Scientist: The target is a DNA primase from Nitrosopumilales, possibly just one domain of it. Where does the binder sit?

Colleague: On a patch made mostly of loops, with a few helical residues. The structures and every gain or loss in binding are computed, and no measurement confirms them.

Scientist: The target sequence is MEELTPQRVADILKDATKDIKQQTTEPKKVSEVDKQLADATSKVYNDLNETLEAVGLDSNNEQLFKVPISELVDKLSTQTGIKYLILDGIITQRLLDGANQSGIEYIVGHRIANVSNSDGVILKTFTELGIT

Our starting reference, a 68-residue minibinder, is SSSSSSNVDGIIYYVADAVAKELKKNGATAEDAISAAISKAKQVIGDMTEEDEKVAKDIVEFVVKRIF

A model of the two together, with the target as the first chain:
């Protein structure tokens, strides 16, 4: 057996990947989510930016609502069918808790405040999506 | 009570916007607007945890920088 077998190379690459990051995060998977979010976000970003408003989109990227962020958590308690939440503001734990209870899958904002647990909701910033 | 638990962030956004616009008109600095907005938010909301204060600072800074 030579020192550099196919199995040995696979083991080295596997270990390096595991040491760098947790198993649930993949570059390819993130890229596909980023493309979906960027497409949905770009449709509303120019009308949303600098307004302090939030937009909820359904699974067809159709706008369900647009409300001031000051009213957003209350809106989430009554609205159904939201897949994407896009806001001209900061993603907080309270917003995430409200979004999770409403079945929202994705939230996009300017910044993520010190959120301790995303509860399976995908959080992104406009910068991560390449939107300026 | 129920208003303090569910709409804290919304109150902070509203207060930060109103305070920052008023102080900018009066020639105050952004730092003054941040401090005043946090103080006003505490008055309106009441008891704030350490985590609530961190969130309030983040939101106020975001709003003030947009206005100033």
């Amino acid at each position: 057996m030579e020192e550099l077998t196919p199995q040995r190379v696979a083991d080295i690459l596997k270990d390096a990947t595991k040491d760098i990051k947790q198993q649930t995060t993949e570059p390819k998977k993130v890229s596909e989510v980023d493309k979906q979010l960027a497409d949905a976000t770009s449709k509303v970003y120019n009308d949303l930016n600098e307004t302090l408003e939030a937009v909820g989109l359904d699974s067809n990227n159709e706008q369900l609502f647009k409300v001031p962020i000051s009213e957003l958590v209350d809106k989430l308690s009554t609205q159904t069918g939201i897949k994407y939440l896009i806001l001209d503001g900061i993603i907080t734990q309270r917003l995430l808790d409200g979004a999770n209870q409403s079945g929202i899958e994705y939230i996009v904002g300017h910044r993520i405040a010190n959120v301790s647990n995303s509860d399976g909701v995908i959080l992104k910033t406009f910068t991560e999506l390449g939107i300026t | 009570s129920s208003s303090s638990s569910s709409n804290v962030d919304g109150i902070i956004y509203y207060v930060a916007d109103a305070v920052a616009k008023e102080l900018k008109k009066n020639g105050a600095t952004a730092e003054d607007a941040i401090s005043a907005a946090i103080s006003k938010a505490k008055q309106v909301i009441g008891d704030m945890t350490e985590e609530d204060e961190k969130v309030a600072k983040d939101i106020v800074e975001f709003v003030v920088k947009r206005i100033f």

Each step alters the best binder so far. What do Y14V, D58I and E61D do?

Colleague: The modelled interaction gets stronger, making this the reference. Binder residue 58 trades a salt bridge with target Arg111 for packing against Ile90, Arg111 and Ala113, and binder Ile59 now meets Ile90 too. Val14 only grazes the target and Asp61 makes no lasting contact. Added hydrophobic burial may explain the gain, though no substitution is isolated.

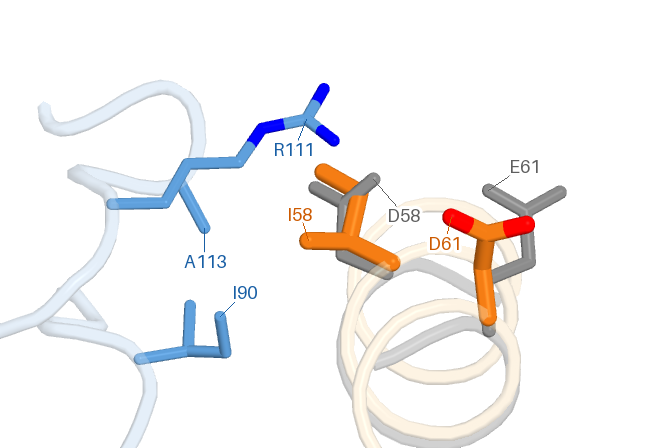
D58I and E61D with target Ile90, Arg111 and Ala113; in close-ups, old side chains are gray, new ones orange and target residues blue. Dashes in these pictures mark polar contacts in a single prediction; the description keeps to bonds found in a majority of the models.

Scientist: What about S6W, V8T and I59K?

Colleague: Predicted binding is far weaker, with no reliable placement. In the reference, binder Ser6 brushes target Arg94, Val8 rests against it, and Ile59 covers target Ile90. A charged lysine on that hydrophobic spot is one plausible cause.

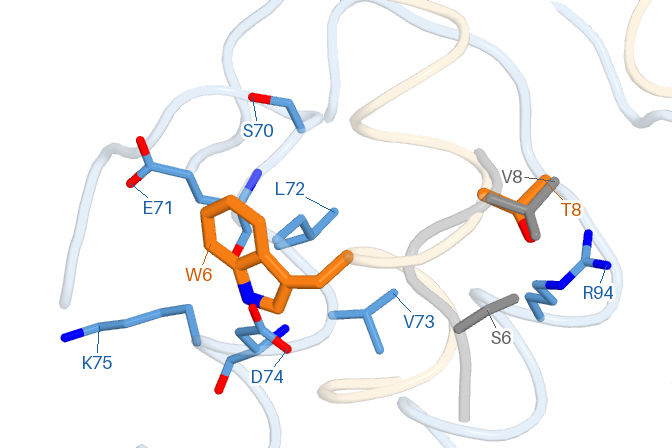
S6W and V8T laid onto the earlier pose, with target Val73, Asp74 and Arg94.

Scientist: And Y13F with D52K?

Colleague: The modelled interaction weakens greatly and the pose becomes uncertain. Phenylalanine lacks the hydroxyl that binder Tyr13 can offer the backbone of target Ile90. Lysine replaces a salt-bridge partner of target Arg94 with a potentially repelling charge.

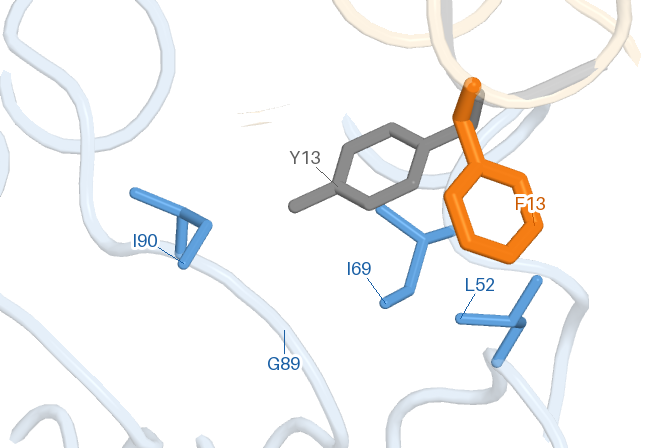
Y13F laid onto the earlier pose, with target Leu52, Ile69 and Ile90.

Scientist: How do V14T and R66Y fare?

Colleague: Predicted strength holds about steady, so the reference stays. Binder residue 66 gives up its salt bridge to target Asp88 but hydrogen-bonds to Asn49, Asp88, His110 and the Glu50 backbone, perhaps an even trade. Binder Thr14, like valine, just skims target Ser70, while Ile58 loses target Ala113.

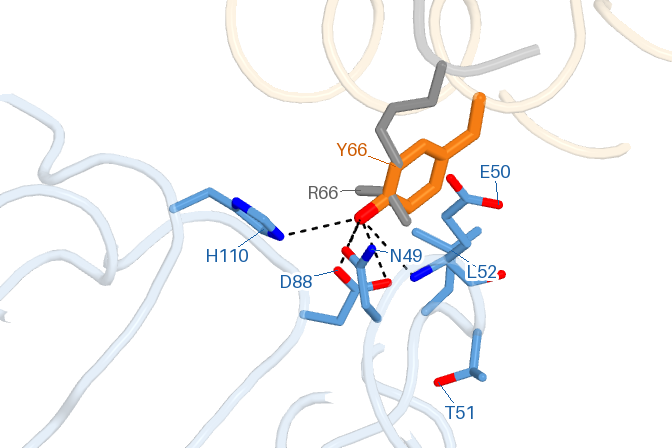
R66Y with target Asn49, Glu50, Asp88 and His110.

Scientist: Next, N7Y, D9Y and R66T?

Colleague: The modelled interaction is much weaker, without a dependable pose. Binder Asn7 hardly contacts the target in this reference, but Asp9 hydrogen-bonds to target Thr92 and pairs with Arg94, while binder Arg66 pairs with target Asp88. Removing both salt bridges is probably costly.

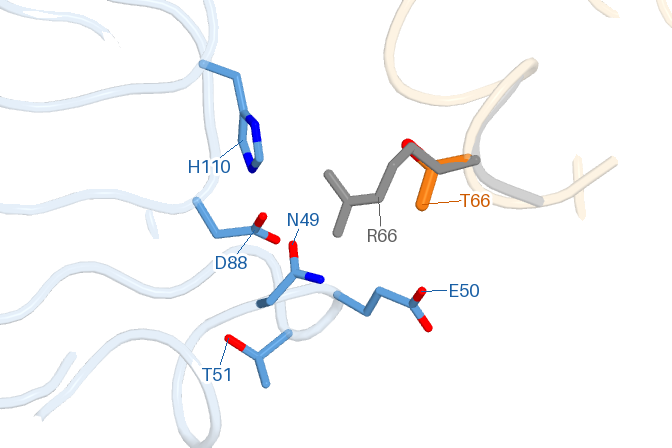
R66T laid onto the earlier pose, with target Glu50, Asp88 and His110.

Scientist: What happens with D9S, V55Q and F62A?

Colleague: Predicted binding drops sharply, and no clear pose emerges. Binder Val55 is marginal, but Asp9 loses its charge and Phe62 loses the ring that lies against target Leu52, Asp88, Gly89, Ile90 and His110. Alanine would leave that surface uncovered.

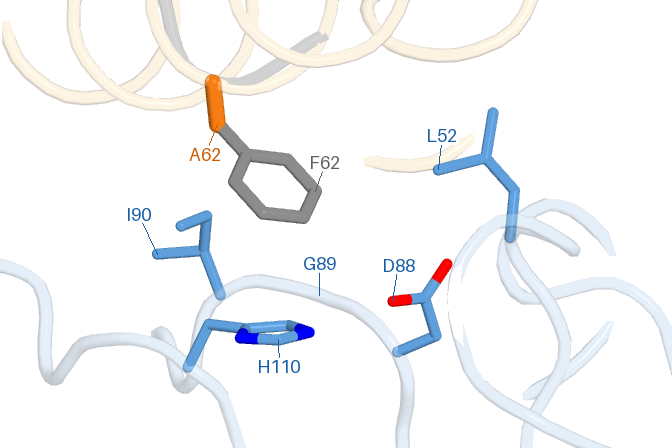
F62A laid onto the earlier pose, with target Leu52, Ile90 and His110.

Scientist: And Y13E with F62V?

Colleague: Much weaker in the model, with the binder's position unresolved. Both binder rings that meet target Leu52 go at once. Glutamate brings charge to a hydrophobic patch, and valine probably cannot span what phenylalanine covers.

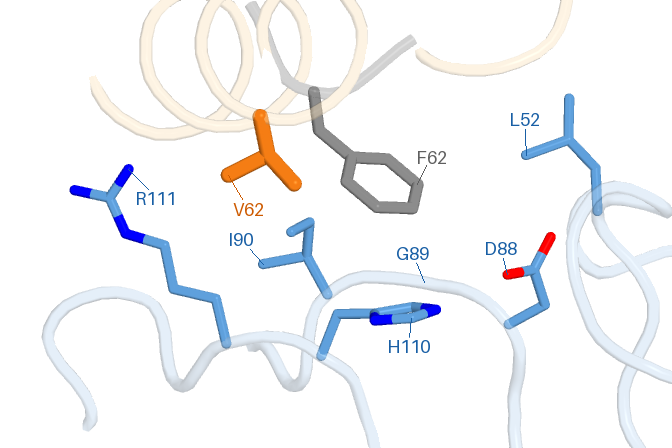
F62V laid onto the earlier pose, with target Leu52, Ile90 and His110.

Scientist: How about N7T, I59Y and R66S?

Colleague: The modelled interaction weakens severely, leaving no trustworthy pose. Binder Tyr59 may be too bulky where isoleucine fits against target Ile90, and Ser66 cannot keep the salt bridge to target Asp88.

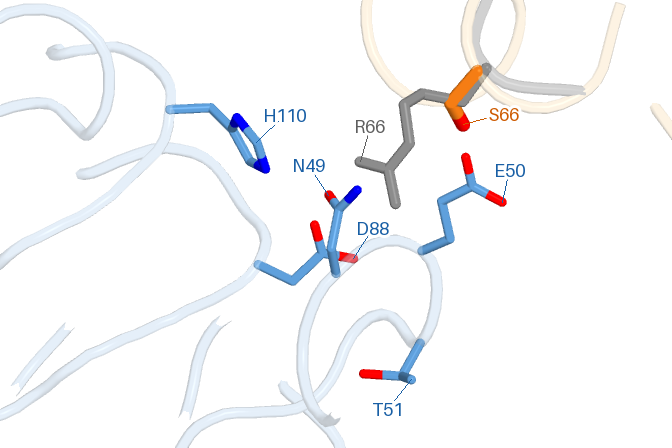
R66S laid onto the earlier pose, with target Glu50, Asp88 and His110.

Scientist: What comes of D17N and D52S?

Colleague: The predicted interaction strengthens, and both enter the reference. Binder Asn17 still lies against target Leu52, now without a charge beside that hydrophobic side chain. Binder Ser52 hydrogen-bonds to target Arg94 in place of the salt bridge. The pose also shifts, giving binder Asn7 a hydrogen bond to target Asp74, so the gain may be partly indirect.

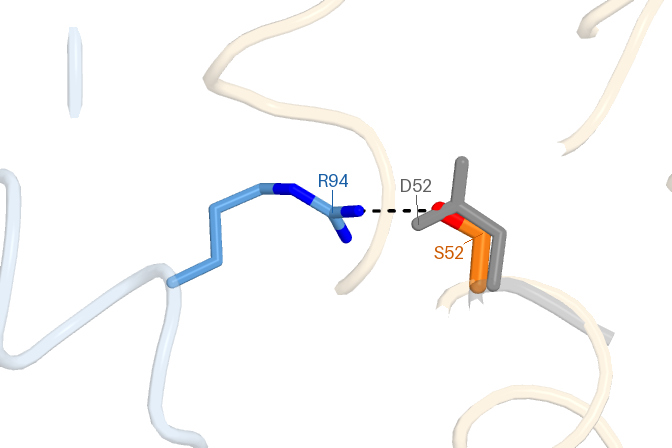
D52S with target Arg94, the old binder laid onto the new pose.

Scientist: Now S2Y, Y13K and Q43N?

Colleague: Computed binding is far weaker, with no convincing placement. Binder Ser2 and Gln43 have little or no contact, whereas Tyr13 sits against target Leu52, Ile69, Gly89 and Ile90. Lysine's charge probably suits that patch poorly.

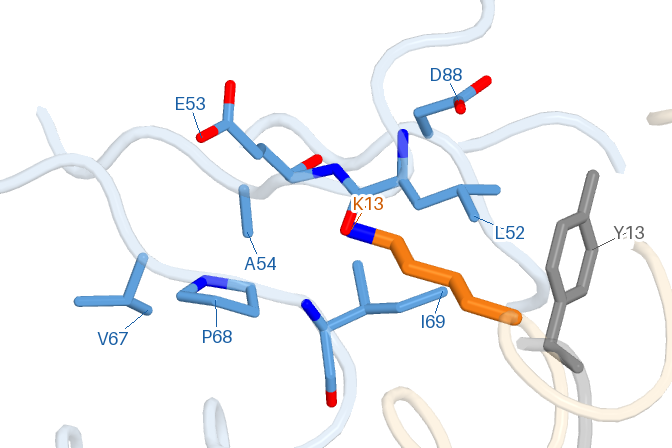
Y13K laid onto the earlier pose, with target Leu52, Ile69 and Asp88.

Scientist: And S3Y with Y13I?

Colleague: The modelled interaction gets much weaker. Binder Ile13 keeps only target Leu52 of tyrosine's partners, and Tyr3 loses serine's faint touch on target Asp74. A new salt bridge from binder Asp61 to target Arg111 apparently does not compensate.

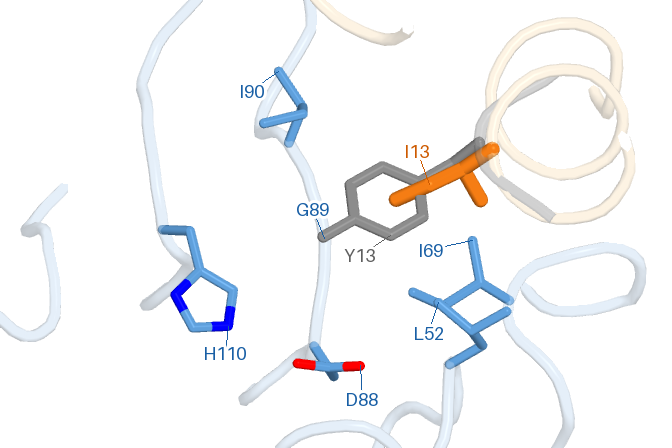
Y13I with target Leu52, Ile69, Gly89 and Ile90.

Scientist: What do D9Q, E22K and S39T do?

Colleague: They greatly weaken the predicted interaction. Binder Gln9 keeps the hydrogen bond to target Thr92 but loses Arg94. The pose shifts, binder Val8 also leaves Arg94, and Asn7 loses hydrogen bonds to target Ser70 and Asp74. Since binder positions 22 and 39 make no steady contact, the missing charge at 9 is the likeliest cause.

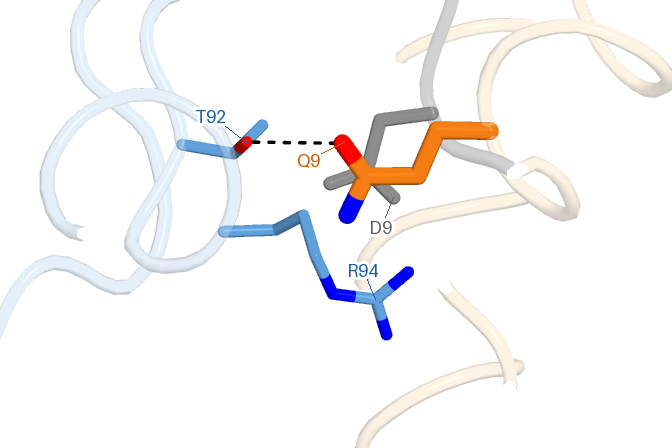
D9Q with target Thr92 and Arg94.

Scientist: How does N7T with K40E fare?

Colleague: Modelled binding weakens. Binder Asn7 hydrogen-bonds to the backbone of target Ser70, Val73 and Asp74, and to the Asp74 side chain. The shorter threonine keeps none of this, and the pose moves. Binder residue 40 stays off the interface, which points to the lost amide.

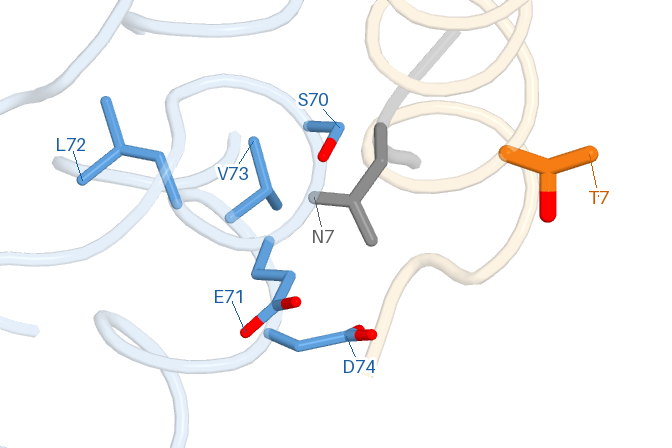
N7T with target Ser70, Val73 and Asp74.

Scientist: And I59Y with D61Y?

Colleague: The predicted interaction is far weaker, and the pose is unreliable. Binder Asp61 has no steady partner in the reference, so crowding by Tyr59 at target Ile90 is the more natural suspect.

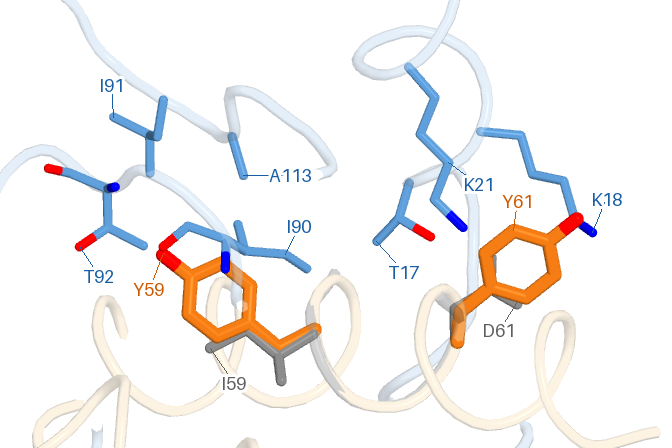
I59Y and D61Y laid onto the earlier pose, with target Ile90, Thr92 and Ala113.

Scientist: What about S5Y and K54E?

Colleague: The modelled interaction gets stronger, and this becomes the reference. Binder Tyr5 only brushes target Arg94, as serine does, and binder Glu54 gains a faint touch on target Asn114. The pose shifts, but these contacts don't explain the gain.

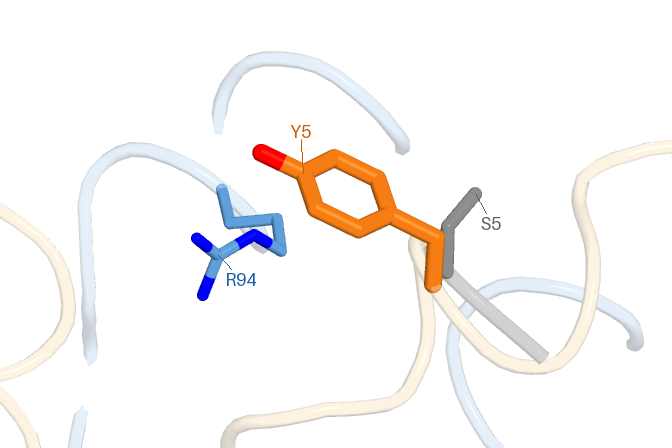
S5Y with target Arg94.

Scientist: Next, Y5A, N7I and G10S?

Colleague: Predicted binding gets much weaker. Binder Ile7 cannot make asparagine's side-chain hydrogen bonds and only grazes target Val73. Binder Ala5 settles against target Arg94 and Ser10 bonds to the target Ser70 backbone, but binder Ile11 loses Ser70, and Tyr13 loses target Leu52 and Gly89. The losses seem to outweigh the new contacts.

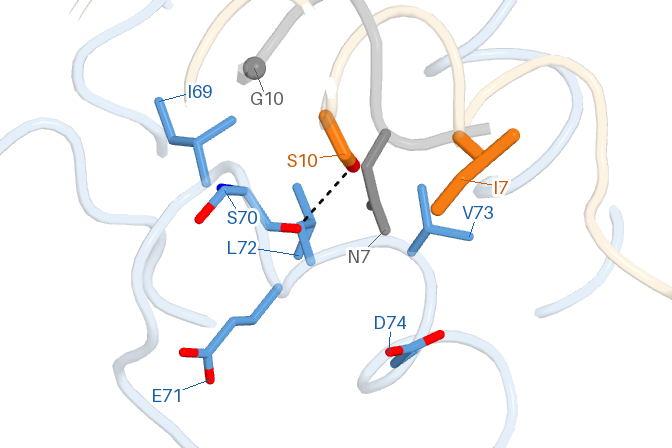
N7I and G10S with target Ser70, Val73 and Asp74.

Scientist: And S3P with Y13T?

Colleague: The modelled interaction is essentially unchanged, so the reference stands. Binder Pro3 makes no lasting contact, and Thr13 keeps only target Ile69. New contacts may compensate: binder Val55 with target Thr92, Asp61 with target Arg111, and Arg66 with target Glu50. A ring at 13 thus seems dispensable here, although the contacts don't settle why threonine fares differently from isoleucine.

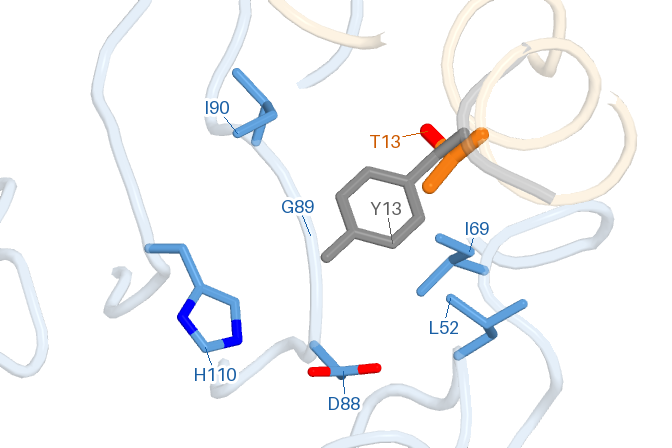
Y13T with target Leu52, Ile69, Gly89 and Ile90.

Scientist: What happens with N7E and R66K?

Colleague: The computed interaction weakens greatly. Binder Glu7 replaces hydrogen bonds with a negative charge close to target Asp74. Binder Lys66, though still positive, loses arginine's salt bridge to target Asp88 and hydrogen bond to Asn49. Either could be responsible.

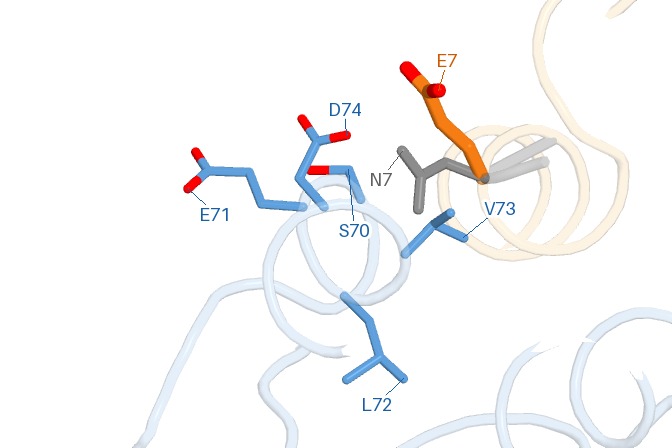
N7E with target Ser70, Val73 and Asp74.

Scientist: Which design is best overall?

Colleague: The one carrying Y14V, D58I, E61D, D17N, D52S, S5Y and K54E. Its modelled interaction is far stronger than the start's, with a confidently predicted interface.

Its sequence is SSSSYSNVDGIIYVVANAVAKELKKNGATAEDAISAAISKAKQVIGDMTEESEEVAKIIVDFVVKRIF

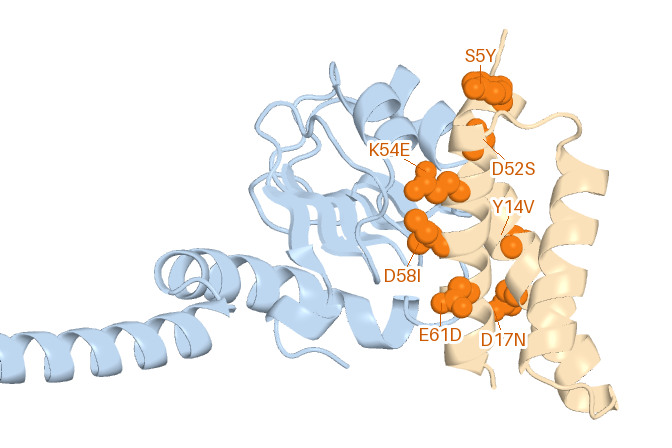
The whole final complex, target pale blue and binder pale orange, with side chains that differ from the start as orange spheres.

Scientist: So what does this target want from a binder?

Colleague: The predictions favor a hydrophobic center with polar anchors, though the substitutions come in groups, leaving individual roles inferred. Around target Leu52, Ile69, Ile90 and Ala113, they favor binder Phe62, isoleucines at 58 and 59, and Tyr13, where threonine can also be tolerated. The anchors are binder Asn7 at target Ser70 to Asp74, binder Asp9 at target Thr92 and Arg94, and binder Arg66, or possibly tyrosine, at target Asp88. Neutral polar residues suit binder positions 17 and 52.

They disfavor charge at binder positions 13 and 59, tyrosine at 59, small side chains at 62 and 66, and losing the acid at 9. Also avoid like charges facing target Asp74 or Arg94.